A nanobody against a clostridial tetratricopeptide repeat protein

A surface that mixes oily side chains with charged ones poses a double problem: a binder must cover the first without stranding the second away from water or a polar partner. The helices and loops of this site, on a tetratricopeptide repeat protein from Clostridium, present such a mixture.

Target sequence: MFEIIERDLEDILKEKIKSCNFAIENIDSLESIKHMDKVYLSRAQFRLTLIKEFNYDDTYEEVLKDVEEALKINPNNLNGQKLKVEVEELLKNS

Starting nanobody: QVQLQESGGGLVQAGGSLRLSCAASGSSIENALGGWYRQAPGKQREFVAISAKMFIIYAGSVKGRFTISRDNAKNTVYLQMNSLEPEDTAVYYCNVIQNKRTYWGQGTQVTVSA

Backbone model:
């Protein structure tokens, strides 16, 4: 096994998800509350990519829950609205 | 079957700019992950940038200097490289991930002289 180490997208996505988890677990900060729709939405997007392209066992229901939390905080988040439609379609077809 | 054709590499002085293009054929990449990796002599291939439908991620070393973009009508991913430094010298590889398959271009050389 040769040591050519490449930082791949899968590892980057996992690190990004860990950052989202940290922010969500420490939501007590008033500054964090202001932007938390974007944190939930980012976690949803990264999880979805891991499911679709890297065979992760997370469920589309878990992704939808994150999207719904984002929209609860900011109902006007256009990317959240679009992602909700996409994930609901995936749920119906999976 | 996605085939990738890179272009836009070359020699440039430090502080200069280059724009790389990656034209895809065989399948639409609108909903794919499209991006760039690079490999400098004697170093491992490293992540540069990736564009998904709803997010973009940059390596820390290029953030603020490089911009990834797409033209879905041309089925093409771009990398605009500004404020180039000698440390950016590498072969740049286009990368597409679609339907759990990974596709690579042949690479284009970027050389940044002091």

All structures and outcomes here come from a computational model and remain unverified predictions. Residues are numbered sequentially along each chain, without an antibody numbering scheme. Mutations are always in the binder, and each design is compared with the incumbent, the best so far.

1. Phenylalanine 55 to methionine accompanies lysine 100 to tyrosine. Phe55, in CDR2, rests against the target's Leu13, Gln45, Phe46 and Thr49. Lys100, in CDR3, lies along the target's Lys52, Glu53 and Asn55, hydrogen-bonding to the latter two. The predicted call: far worse. The model cannot place the binder reliably, and losing either the ring or the lysine could be responsible.

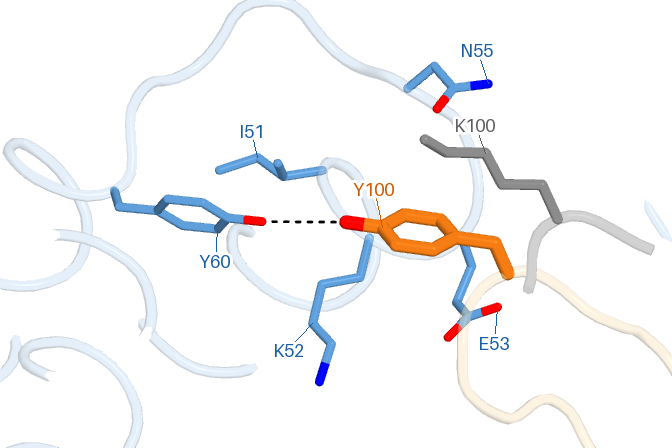
Lysine 100 to tyrosine near the target's Lys52, Glu53 and Asn55, with the old side chain gray, the new one orange and target residues blue. The close-ups each come from a single predicted structure, whose polar contacts are dashed; only those that persist from model to model count as bonds in the text.

2. Leucine 33 becomes alanine, phenylalanine 55 glutamine, and lysine 100 asparagine. Leu33, in CDR1, touches the target's Leu9, Thr49 and Glu53; the other two hold the contacts just described. After these mutations, the binder is predicted to bind much more loosely. No dependable arrangement emerges, plausibly because all three replacements offer less nonpolar surface.

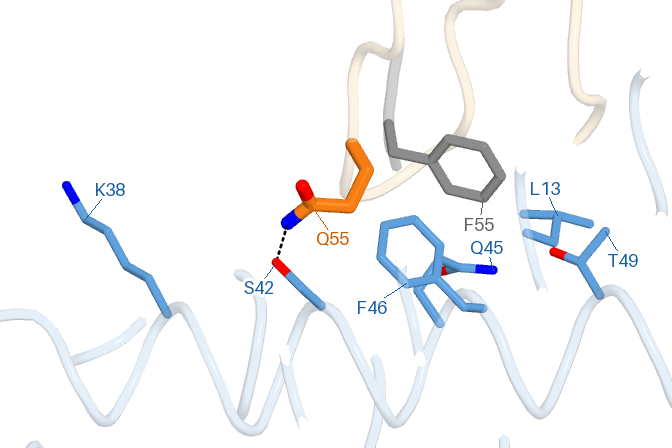
Phenylalanine 55 to glutamine, with the target's Leu13, Gln45, Phe46 and Thr49.

3. Phenylalanine 55 to methionine returns, now with asparagine 99 to threonine. Phe55 covers the target's Leu13 and Phe46, while the backbone of Asn99 hydrogen-bonds to the target's Glu53. Introduced into this binder, the pair is a large predicted setback. The complex is again uncertain. Suspicion falls on the recurring methionine, a flexible substitute for a flat ring, although it is never tested alone.

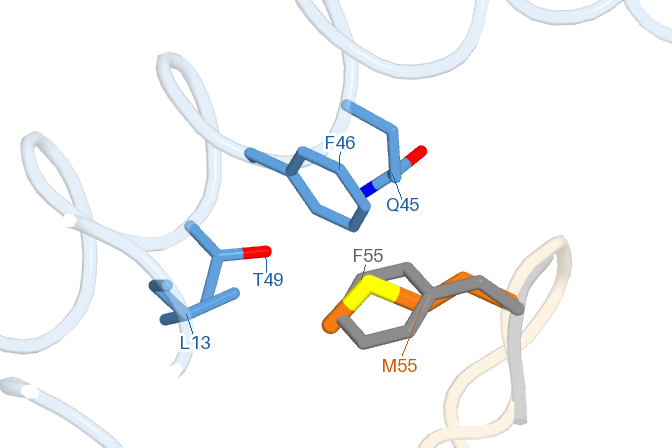
Phenylalanine 55 to methionine, with the target's Leu13, Gln45, Phe46 and Thr49.

4. Glutamine 98 to glutamate joins lysine 100 to threonine. Gln98 only grazes the target's Glu53, whereas Lys100 spans the target's Lys52, Glu53 and Asn55. With these mutations, predicted binding suffers. Thr100 keeps the backbone hydrogen bond and packing with Glu53 but loses both neighbours, and Glu98 remains peripheral. Shorter reach, or a more negative loop beside a glutamate, may explain the decline.

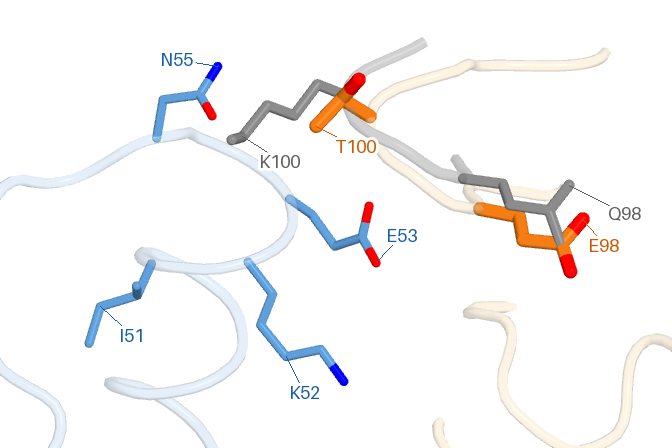
Lysine 100 to threonine and glutamine 98 to glutamate, near the target's Lys52, Glu53 and Asn55.

5. Methionine 54 and asparagine 99 both become tyrosine. Met54, in CDR2, leans on the target's Gln45, Lys82 and Leu83; Asn99 meets the target's Glu53 through its backbone. The predicted call: better, and both mutations enter the incumbent. Tyr54 keeps Gln45 and Leu83, gives up Lys82 and hydrogen-bonds to the target's Glu86, which also gains a salt bridge from the binder's Lys53. Tyr99 simply preserves the backbone bond. Pairing Glu86 probably helps, though the two mutations are not separated.

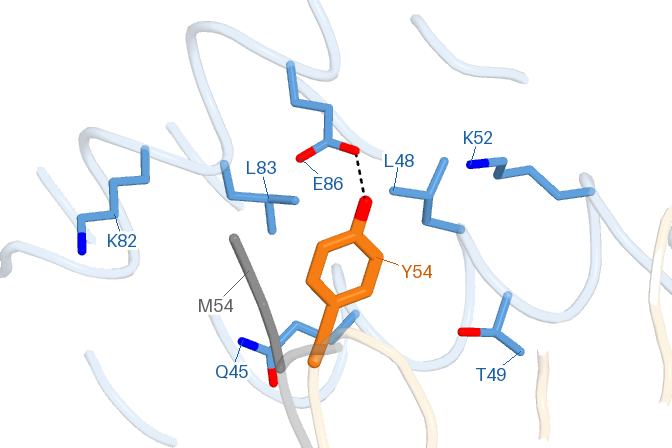
Methionine 54 to tyrosine, with the target's Gln45, Lys82, Leu83 and Glu86.

6. Glycine 34 becomes alanine, isoleucine 50 valine, and phenylalanine 55 tyrosine. Gly34 has no lasting target contact, Ile50 in CDR2 touches the target's Leu9, and Phe55 occupies its patch beside the target's Thr49. After these mutations, the binder is predicted to bind tighter, and all three are carried forward. Ala34 stays out of contact and Val50 still meets Leu9. Tyr55 retains the target's Leu13, Gln45 and Phe46 while hydrogen-bonding to Thr49. A hydroxyl added without sacrificing the ring is a plausible source of the gain, but no design isolates it.

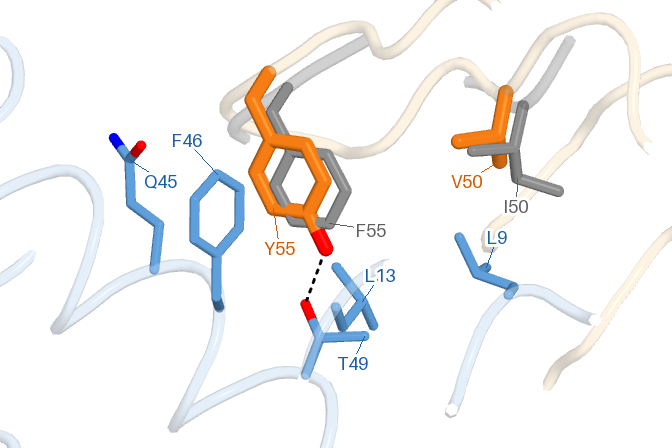
Phenylalanine 55 to tyrosine and isoleucine 50 to valine, with the target's Leu9, Leu13, Phe46 and Thr49.

7. Tyrosine 55 becomes serine, tyrosine 99 arginine, and lysine 100 tyrosine. Tyr55 bonds to the target's Thr49, while Tyr99 and Lys100 both hold the target's Glu53 through their backbones. Introduced into the incumbent, this set is a severe setback for predicted binding. No trustworthy placement results. Serine offers a hydroxyl without the ring's bulk or reach, but the CDR3 mutations may also contribute.

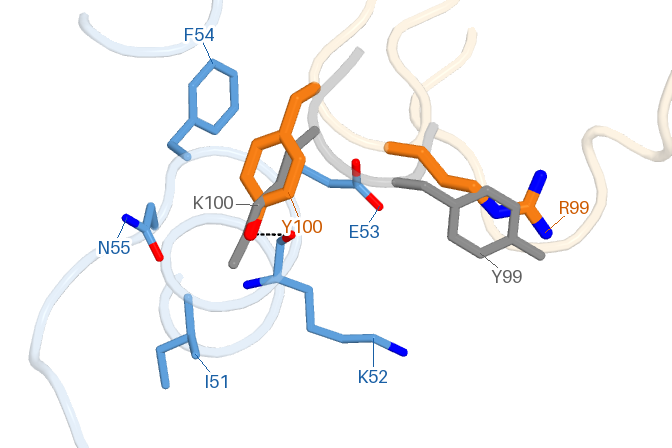
Lysine 100 to tyrosine and tyrosine 99 to arginine, near the target's Lys52, Glu53 and Asn55.

8. Tyrosine 55 reverts to phenylalanine, and isoleucine 57 becomes tyrosine. Tyr55 supplies the bond to the target's Thr49; Ile57, also in CDR2, touches the target's Ile12. Here predicted binding suffers. Phe55 still lies against the target's Leu13, Phe46 and Thr49, but loses the hydrogen bond and the Gln45 contact. Tyr57 reaches both Ile12 and the target's Lys16. This fits a useful hydroxyl at 55, without excluding a cost from the larger residue at 57.

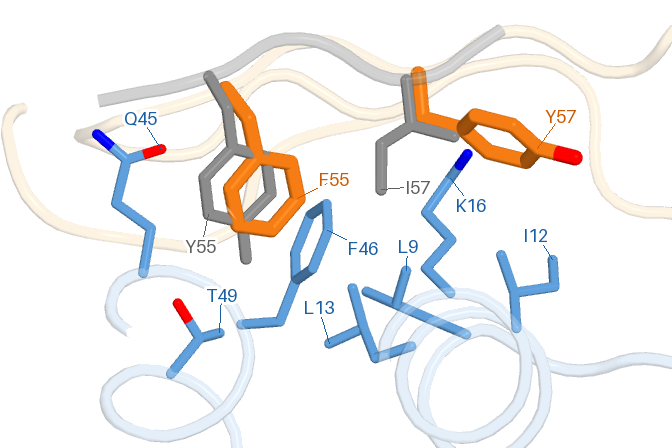
Tyrosine 55 to phenylalanine and isoleucine 57 to tyrosine, with the target's Ile12, Leu13, Lys16 and Thr49.

9. Valine 50 to methionine comes with tyrosine 55 to proline. Val50 touches the target's Leu9, and Tyr55 its Leu13, Gln45, Phe46 and Thr49. The predicted call: far worse. The binder's position is unresolved. Proline removes the aromatic ring and constrains the backbone, while methionine may crowd Leu9.

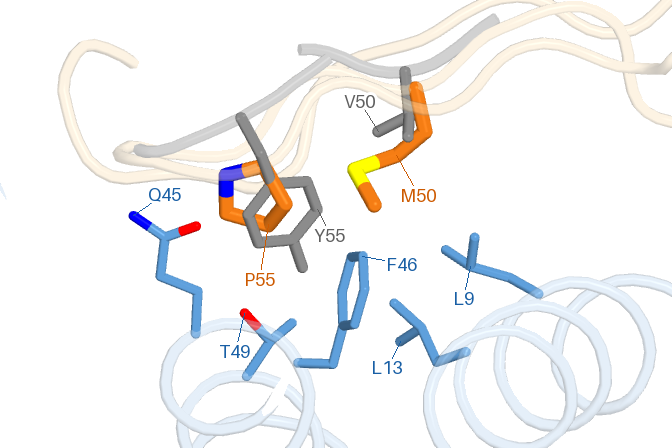
Tyrosine 55 to proline and valine 50 to methionine, with the target's Leu9, Leu13 and Phe46.

10. Tyrosine 54 becomes phenylalanine, and lysine 100 histidine. Tyr54 hydrogen-bonds to the target's Glu86, and Lys100 to the target's Glu53 and Asn55. After these mutations, the binder is expected to bind more loosely. The new phenylalanine contacts the target's Gln45, Lys82, Leu83 and Glu86, and its backbone bonds to Gln45, but the Glu86 bond is gone. His100 keeps the Glu53 bond and adds one to the backbone of the target's Lys52, while losing that to Asn55. The new bonds apparently do not repay the old.

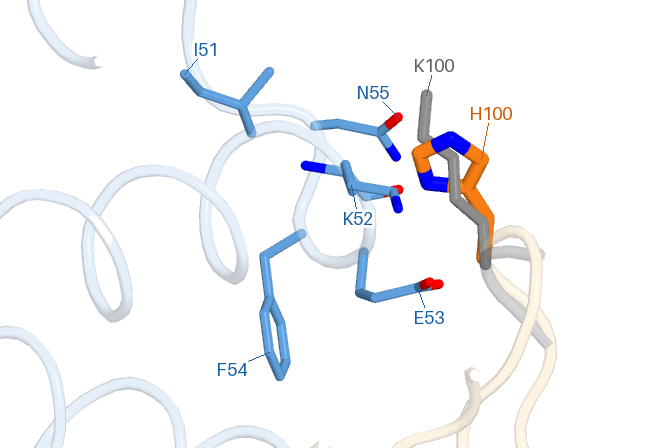
Lysine 100 to histidine, with the target's Lys52, Glu53 and Asn55.

11. Arginine 101 becomes lysine, and threonine 102 arginine. Neither CDR3 residue touches the target consistently in the incumbent. Introduced into this binder, the pair is a predicted improvement, and both are kept. Lys101 remains unengaged, but Arg102 forms a salt bridge with the target's Asp8. In the binder's framework, Tyr37 trades its bond to the target's Leu9 backbone for one to Asp8, and joins Trp104 against the target's Ile5. The new charge pair may help settle this target loop against the framework.

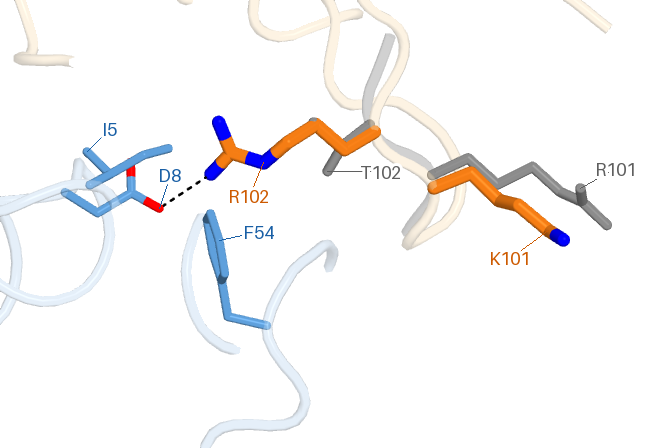
Threonine 102 to arginine and arginine 101 to lysine, with the target's Ile5, Asp8 and Phe54.

12. Glutamine 98 becomes isoleucine, and arginine 102 glutamine. Gln98 brushes the target's Glu53, and Arg102 pairs with the target's Asp8. With this pair, predicted binding suffers. Ile98 is equally marginal, neutral Gln102 makes no stable contact, and the binder's Tyr37 and Trp104 release the target's Ile5. The lost salt bridge is the likelier cause.

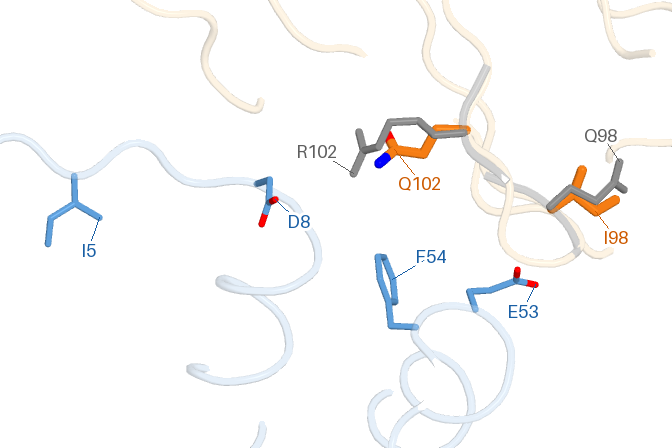
Arginine 102 to glutamine and glutamine 98 to isoleucine, with the target's Ile5, Asp8 and Glu53.

13. Tyrosine 54 becomes lysine, tyrosine 55 isoleucine, and arginine 102 lysine. The old residues bond to the target's Glu86, Thr49 and Asp8, respectively. The predicted call: far worse. The model settles on no convincing complex. Removing both CDR2 rings probably costs more than exchanging one positive residue for another.

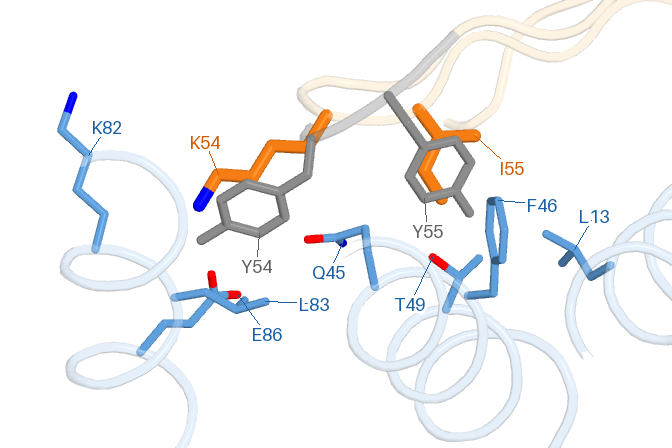
Tyrosine 55 to isoleucine and tyrosine 54 to lysine, with the target's Leu13, Phe46, Leu83 and Glu86.

14. Lysine 53 becomes histidine, isoleucine 97 arginine, and lysine 100 asparagine. Lys53 pairs with the target's Glu86, and Ile97 in CDR3 lies on the target's Glu53 and Phe54. Lys100 now also bonds to the backbone of the target's Ile51 and Lys52. After these mutations, the binder is predicted to bind far more loosely. His53 disengages, and Asn100 keeps only its backbone bond to Glu53. Arg97 touches Phe54 and bonds to the Glu53 backbone, seemingly too little to replace the lysines' reach and charge.

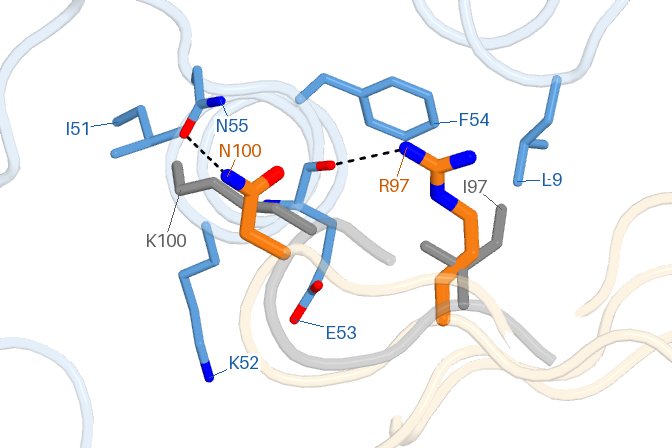
Lysine 100 to asparagine and isoleucine 97 to arginine, with the target's Ile51, Lys52, Glu53 and Phe54.

15. Tyrosine 54 becomes alanine, and tyrosine 55 histidine. The former covers the target's Gln45, Leu83 and Glu86, the latter its Leu13, Gln45, Phe46 and Thr49. Introduced into the incumbent, these mutations are a large predicted setback. Ala54 scarcely reaches Gln45, His55 retains only Gln45 and Phe46, and the binder's Lys53 loses its salt bridge. The smaller side chains appear unable to span this surface.

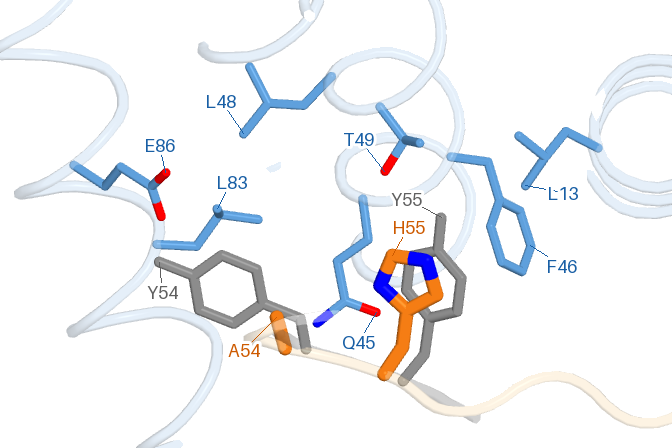
Tyrosine 55 to histidine and tyrosine 54 to alanine, with the target's Leu13, Gln45, Phe46 and Glu86.

16. Isoleucine 97 becomes leucine, and arginine 102 lysine. Ile97 touches the target's Glu53 and Phe54, and Arg102 pairs with the target's Asp8. Here predicted binding suffers. Both replacements keep those partners, so their own contacts do not explain the result. Elsewhere the binder's Leu33 loses the target's Leu9 and Glu53, and Tyr54 packs less against the target's Glu86, suggesting a shift in fit.

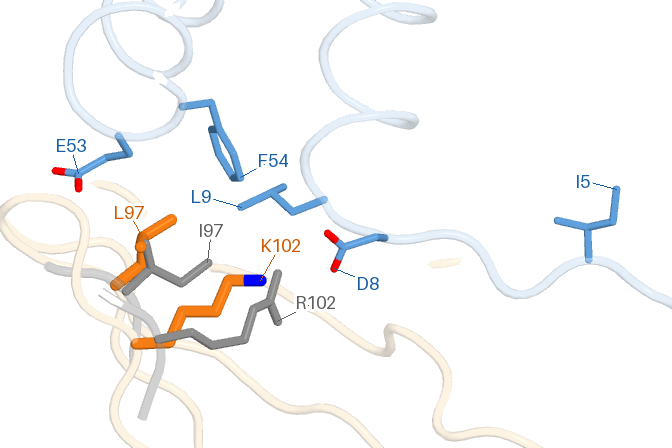
Isoleucine 97 to leucine and arginine 102 to lysine, with the target's Asp8, Glu53 and Phe54.

The best overall is design 11, which carries the mutations of designs 5, 6 and 11. It is predicted to bind far better than the starting nanobody, and its interface is modelled with confidence.

Final sequence: QVQLQESGGGLVQAGGSLRLSCAASGSSIENALAGWYRQAPGKQREFVAVSAKYYIIYAGSVKGRFTISRDNAKNTVYLQMNSLEPEDTAVYYCNVIQYKKRYWGQGTQVTVSA

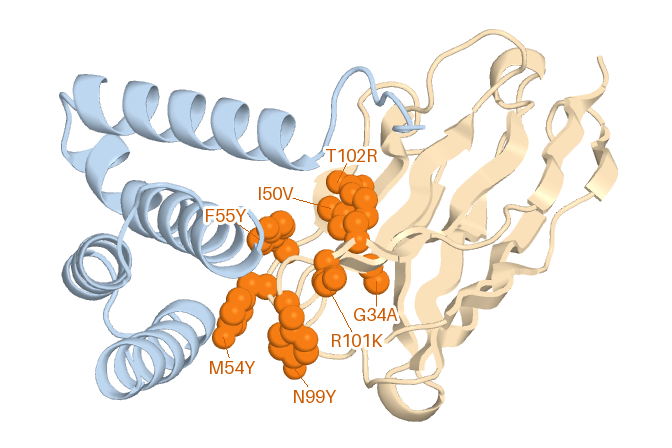
The final complex, with the target pale blue, the binder pale orange and side chains that differ from the start as orange spheres.

The predictions favor large rings with polar tips in CDR2: Tyr55 to cover the target's Leu13 and Phe46 and bond to Thr49, and Tyr54 to cover the target's Leu83 and bond to Glu86. They also favor long, positive side chains: Lys53 for the target's Glu86, Arg102 for its Asp8, and Lys100 for the stretch from its Ile51 to Asn55. The binder's Leu33, Val50 and Ile97 supply aliphatic contact around the target's Leu9 and Phe54, while framework residues hold the target's N-terminal loop.

Because mutations always come in groups, each preference is an inference. The clearest thing to avoid is anything but tyrosine or phenylalanine at binder position 55, since every such design is predicted to be far worse. Replacing Lys100, removing the hydroxyl at 54 and neutralizing position 102 also accompany weaker predicted binding.